The target is a bacterial HigA family addiction module antidote protein: MVRIPTHRQPTPPGEMLLEEFLLPMSITQRQLADAIHVPYQRINEIVNGRRGITPATALRLAKFFEVSPDFWMNLQLRWDLYQAQQSESHGLQNNKKQGACPHRQNSKWQFW

The starting nanobody, numbered sequentially along its chain: EVQLVESGGGLVQAGGSLRLSCVASGITSKHLDLAWYRQPPGNERDWVATIFREIINYADSVKGRFTVSRDNAKNTLYLQMNSLEPEDTATYYCWDYKNKIWGQGTLVTVSS

Predicted starting complex, target first:
Amino acid sequence: MVRIPTHRQPTPPGEMLLEEFLLPMSITQRQLADAIHVPYQRINEIVNGRRGITPATALRLAKFFEVSPDFWMNLQLRWDLYQAQQSESHGLQNNKKQGACPHRQNSKWQFW
Amino acid sequence: EVQLVESGGGLVQAGGSLRLSCVASGITSKHLDLAWYRQPPGNERDWVATIFREIINYADSVKGRFTVSRDNAKNTLYLQMNSLEPEDTATYYCWDYKNKIWGQGTLVTVSS
């Protein structure tokens, strides 16, 4: 059962990848991308929060770092559910004639 | 449970060489992927070198002088340090990112 954090923002999956895996071992994003055979831009976008971790990418990360694919997928699931919960809550407060569509700006989510 | 034990430190003249070892026990991974850090007296730990799968990286301050290698059969990581300088004086640690485990450290003192 996946729990949705209601009191604090869960760790973004890209932040976890950068801060807990790449930086402590001083592995560059380009080196990781090469090692798991994905485009550099995919890793960069994940780290910067512009792209989610798909199951395919989670499998490659899990093999490379020797962690369960569930680790990456649960991070992504918690992040996605948190973002959806924020959008649902916020949309009611901003609603005059239309629903909000969340998007990212400057590493923070925004609604129109 | 994982344990890391460093050895090979000692007193050496500037320009000299030392070879450090880090013996890992309790490793469940088939890969011995570790990093070397060092802590100069009175300072924070600084990254020195990484060997992770096929990725090998060095801090700029040690490139060309230090070489990291490993012997998977002995679960041992090595740091060959050549052309040592007084600024290399530090306690040297190995680091396991997966288990978040440090070794106890081995002291290297480089005299002028």

All structures and outcomes here are computed predictions, with nothing measured.

## Mutant 1: positions 53 and 55

Q: What do R53->H and I55->S do in the nanobody's CDR2?

A: Predicted affinity decreases sharply against the parent, meaning the best design so far. R53 reaches the target's F64, side chain and backbone, and forms a salt bridge with its E66, while I55 rests against target Q31. The mutant has no reliable placement, perhaps because histidine lacks arginine's reach and dependable charge, and serine offers little surface.

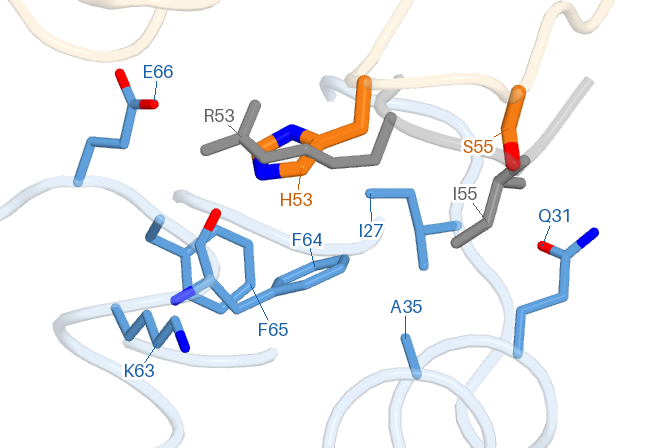
R53->H and I55->S near target Q31, F64 and E66, with old side chains gray, new ones orange and target residues blue. In every panel, a dashed line is a polar contact in that particular model; the text goes by what most predictions agree on, which may be fewer bonds.

## Mutant 2: positions 50 and 100

Q: How does the parent take T50->Y in CDR2 with K100->R in CDR3?

A: The mutant is far less likely to bind, by the model, and its position is uncertain. T50 sits against the target's M25 and hydrogen bonds to its backbone, and K100 pairs with target E20. Arginine keeps that charge, so crowding by tyrosine is the likelier problem.

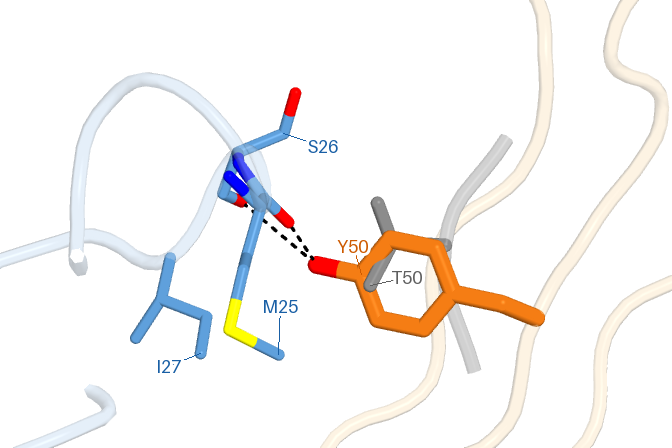
T50->Y beside target M25, S26 and I27.

## Mutant 3: positions 52 and 55

Q: What about two smaller CDR2 side chains, F52->I and I55->V?

A: This mutant ranks lower. F52 covers the target's hydrophobic patch of M25, I27, F64 and F65, and isoleucine misses F65. V55 adds target I27 and F64 to its Q31 contact, but the binder's A35, Y37 and T50 lose contacts with target P24 and M25, which may outweigh the gain.

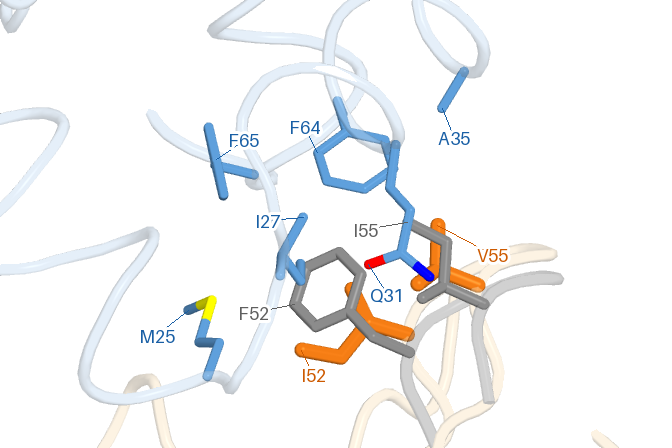
F52->I and I55->V among target M25, I27, Q31, F64 and F65.

## Mutant 4: three loops

Q: What follows from A35->L in CDR1, T50->Q in CDR2, and Y97->W and K98->F in CDR3?

A: The modelled interface deteriorates badly, leaving no trustworthy arrangement. The parent's A35, T50 and Y97 all touch the target's M25, so enlarging all three could overfill that space. Phenylalanine also removes K98's positive charge beside target E66.

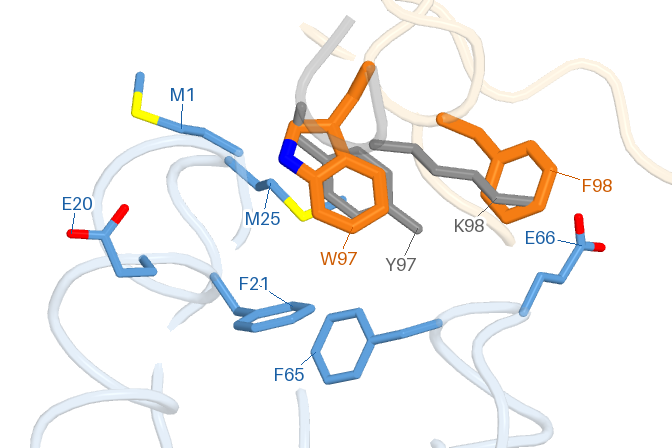
Y97->W and K98->F near target F21, M25, F65 and E66.

## Mutant 5: positions 29 and 97

Q: How does S29->G in CDR1 fare alongside Y97->W in CDR3?

A: The pair is predicted to stabilize the complex and becomes the parent. W97 keeps tyrosine's contacts with the target's F21, M25 and F65, and its backbone hydrogen bond partner shifts from target F65 to E20. Glycine gives up serine's hydrogen bond to target E66, while the binder's K98 and K100 also lose contacts. The broader ring may cover the hydrophobic surface better, but neither swap is tested alone.

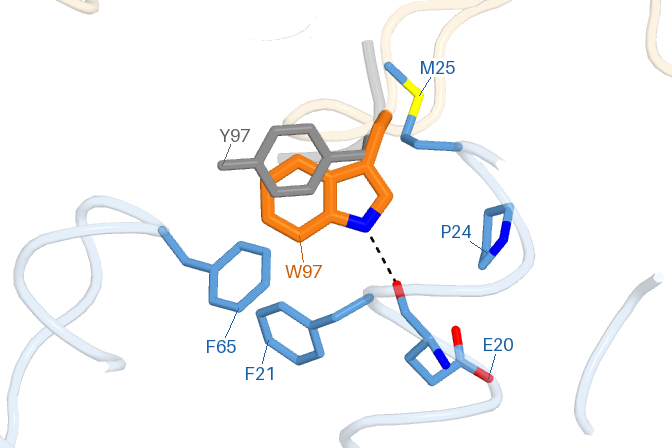
Y97->W beside target E20, F21, M25 and F65.

## Mutant 6: positions 33 and 98

Q: Next, what happens with D33->F in CDR1 and K98->R in CDR3?

A: Predicted affinity increases, and both swaps are carried forward. D33 only grazes the target's M25, whereas F33 lies against target F65 and E66. R98 keeps lysine's salt bridge to E66 and adds hydrogen bonds to the backbone of both residues, and the binder's H31 now engages E66 too. Removing a negative charge near that glutamate plausibly helps as well.

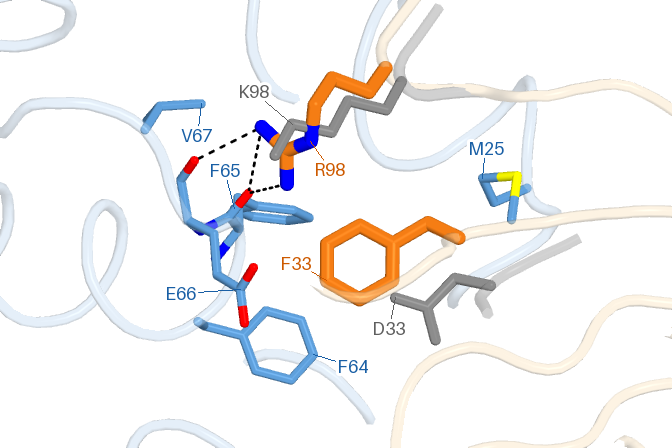
D33->F and K98->R near target M25, F65 and E66.

## Mutant 7: positions 97 and 98

Q: What if CDR3 reverts, through W97->Y and R98->K?

A: The mutant ranks much lower. Y97 now lies against the target's P24 and M25, giving up tryptophan's hold on target E20, F21 and F65. K98 retains only the salt bridge to target E66. The binder's A35, Y37 and T50 lose contacts too, suggesting a shift across the interface.

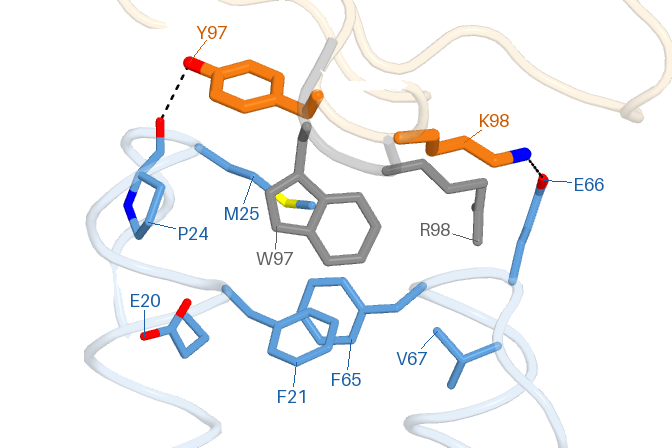
W97->Y and R98->K near target F21, P24, M25, F65 and E66.

## Mutant 8: positions 30 and 97

Q: And W97->Y in CDR3 paired with K30->G in CDR1?

A: These swaps are predicted to destabilize the complex. Tyrosine again moves toward the target's P24, with the same losses at binder A35, Y37 and T50. Glycine drops K30's hydrogen bond to the backbone of target E66. The decline is milder than in mutant 7, possibly because R98 stays.

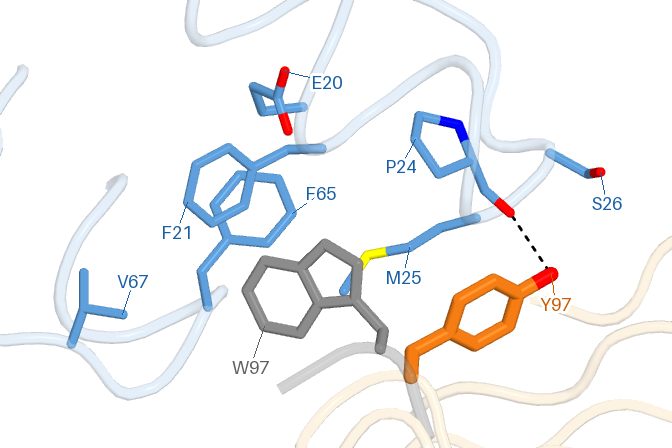
W97->Y among target F21, P24, M25 and F65.

## Mutant 9: three loops

Q: What comes of H31->D in CDR1, R53->N in CDR2, and W97->F and R98->K in CDR3?

A: Predicted affinity falls steeply. D31 replaces histidine's hydrogen bonds to the target's E66 with a like charge, N53 loses the salt bridge to it, and K98 keeps that bridge alone. F97 touches only target P24 and M25. Together the swaps probably make the binder a poorer partner for the glutamate.

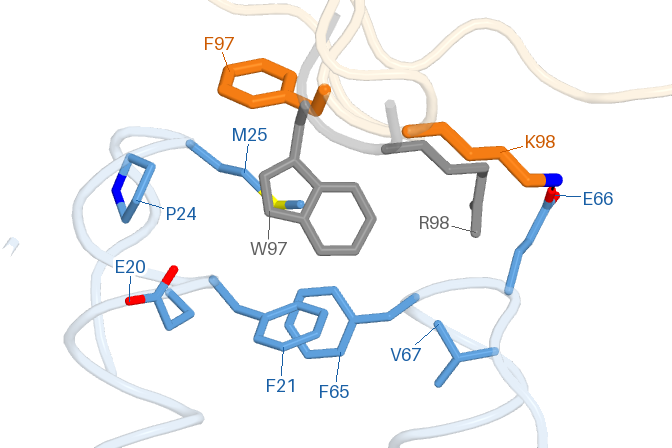
W97->F and R98->K near target P24, M25, F65 and E66.

## Mutant 10: four hydrophobic side chains

Q: How do A35->F in CDR1, R53->M in CDR2, and W95->F and R98->Y in CDR3 work out?

A: By the model, binding becomes much less likely, with no convincing fit. Both arginines that pair with the target's E66 are gone, a plausible cause. The swaps also reshape the surface facing target M25, which the parent's A35 and W95 both touch.

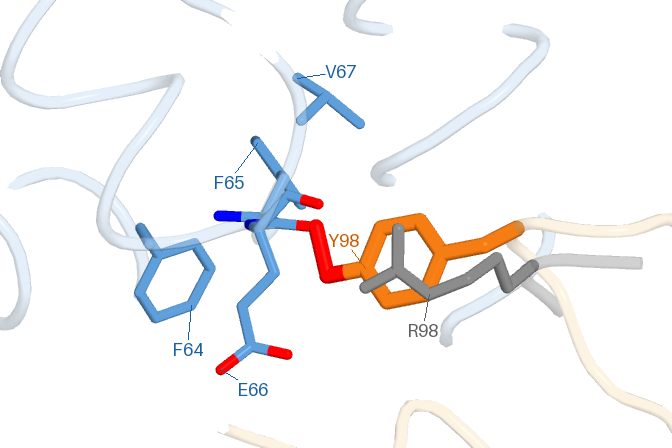
R98->Y beside target F64, F65 and E66.

## Mutant 11: CDR1 and CDR2

Q: What is the effect of F33->L and L34->M in CDR1, plus F52->Y and R53->M in CDR2?

A: The modelled interface deteriorates severely, and the placement is unreliable. L34 hardly meets the target, but the other swaps remove F33's ring from target F65, add a hydroxyl where F52 faces the hydrophobic patch, and erase R53's charge near target E66. Any of these could matter.

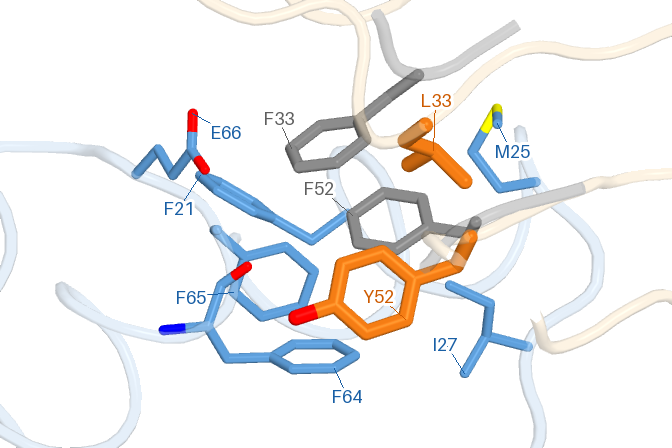
F52->Y and F33->L, overlaid on the parent's pose, near target M25, I27, F64 and F65.

## Mutant 12: three loops

Q: Where do K30->A in CDR1, F52->W and N57->T in CDR2, and W97->L in CDR3 lead?

A: The mutant ranks far below the parent and has no dependable pose. Tryptophan may be too large for F52's place on the patch, and threonine too short for N57's hydrogen bonds to the target's Q31 and S26 backbone. Neither new side chain at 30 or 97 can donate a hydrogen bond, where the parent bonds to the backbone of target E66 and E20.

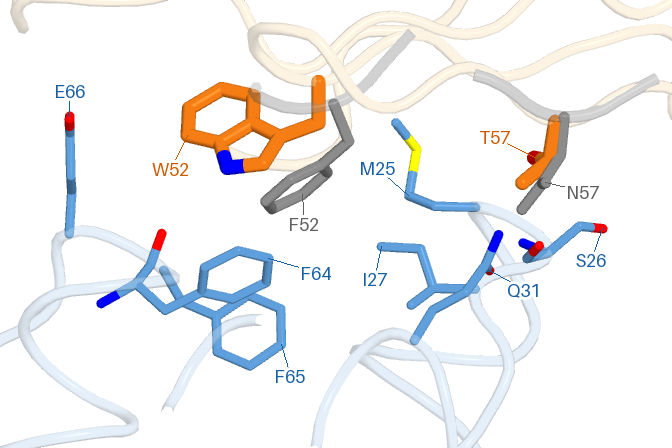
F52->W and N57->T, overlaid on the parent's pose, near target M25, S26, Q31 and F64.

## Mutant 13: positions 34 and 98

Q: What do L34->E in CDR1 and R98->F in CDR3 bring?

A: They are predicted to destabilize the complex greatly. F98 merely brushes the target's E66 and V67, losing arginine's salt bridge and hydrogen bonds, and the binder's H31 and F33 lose contacts with E66 too. E34 makes no lasting target contact, though a charge at this usually inward-facing position could disturb the fold.

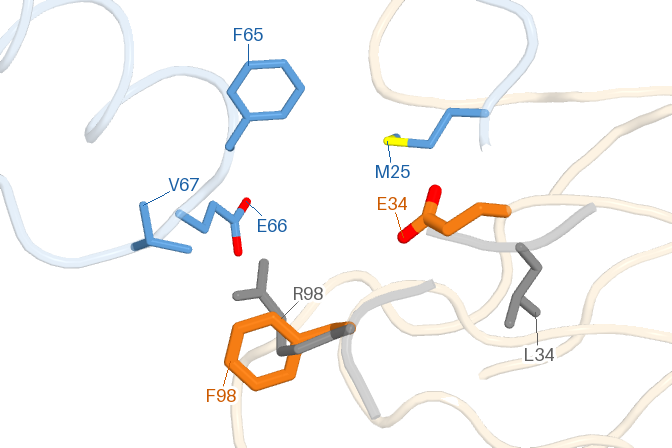
R98->F and L34->E with target M25, F65, E66 and V67.

## Mutant 14: positions 55 and 98

Q: How about I55->Q in CDR2 with R98->I in CDR3?

A: A large decrease in predicted affinity follows, with the binder's location left in doubt. Glutamine makes I55's contact point with the target's Q31 polar, and isoleucine cannot pair with target E66. Every uncharged replacement at 98 has accompanied a large drop, suggesting that the charge matters.

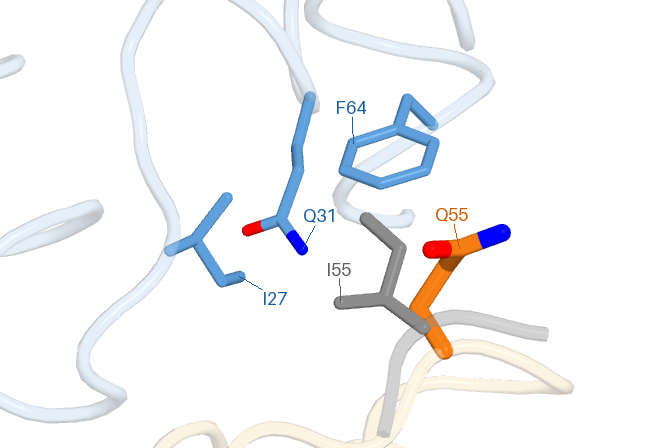
I55->Q, overlaid on the parent's pose, beside target I27, Q31 and F64.

## Mutant 15: three loops

Q: What happens when L34->M in CDR1 and F52->V in CDR2 join W97->Y and R98->K in CDR3?

A: The modelled interface improves, making this the new parent. V52 keeps the target's M25, I27 and F64 but not F65, and the binder's F33 now reaches M25. Y97 and K98 make the same contacts as in mutant 7, M34 has no steady partner, and the binder's H31 leaves target E66.

Since the CDR3 pair alone ranks much lower, L34->M, F52->V or both must make the difference. Valine may leave room for F33 to settle, though the contacts do not fully explain the gain.

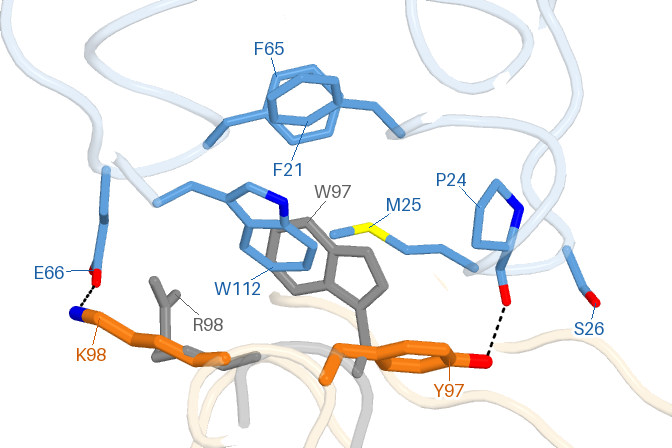
W97->Y and R98->K near target P24, M25, F65 and E66.

## Mutant 16: positions 30 and 31

Q: What do K30->G and H31->L do in CDR1?

A: The ranking is essentially unchanged, and the parent stays. Neither position holds a steady contact with the target before or after, which probably explains the tolerance.

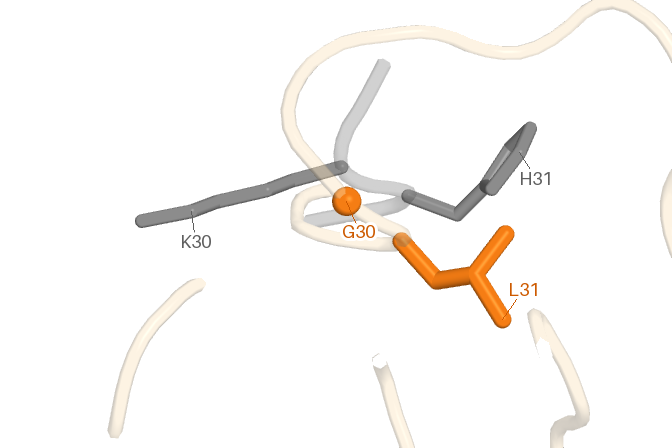
K30->G and H31->L, with no target residue close enough to draw.

## Mutant 17: positions 33 and 53

Q: How does the parent respond to F33->N in CDR1 and R53->Y in CDR2?

A: The model finds binding far less likely and cannot place the mutant with confidence. Asparagine is a small, polar substitute for a ring touching the target's M25, F65 and E66. Tyrosine cannot reproduce R53's salt bridge to E66, and may miss its hydrogen bonds to the backbone of target K63 and F64.

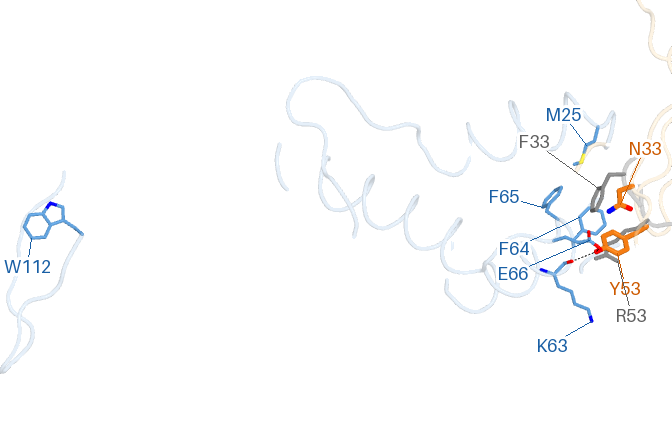
R53->Y and F33->N near target M25, K63, F64, F65 and E66.

## The resulting design

Mutant 15 is the overall best, ranking far above the start with a confidently modelled interface: EVQLVESGGGLVQAGGSLRLSCVASGITGKHLFMAWYRQPPGNERDWVATIVREIINYADSVKGRFTVSRDNAKNTLYLQMNSLEPEDTATYYCWDYKNKIWGQGTLVTVSS

It differs from the start by S29->G, D33->F, L34->M and F52->V.

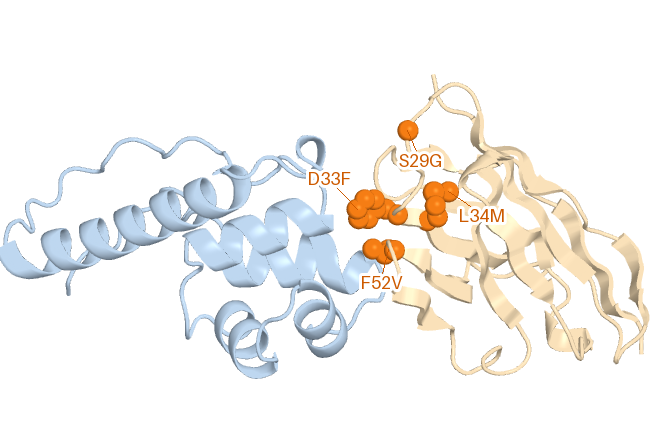
The final complex, with the target pale blue, the binder pale orange and side chains that differ from the start as orange spheres.

## What this target wants

The predictions favor hydrophobic cover for the target's M25, I27, F64 and F65, supplied by the binder's F33, V52 and I55. An aromatic at 97 covers target M25 as well, and the choice between tyrosine and tryptophan depends on the surrounding swaps. The binder's T50, N57 and Y97 add hydrogen bonds to the backbone of target P24 to S26, where framework W47 also rests.

Beside the patch, the predictions favor positive charge for the target's E66: arginine at binder position 53, and lysine or arginine at 98. They disfavor losing either charge, adding acid nearby, enlarging binder positions 35, 50 or 52, and making 33 or 55 polar. All of these come from combined swaps, so the case against any single one is an inference.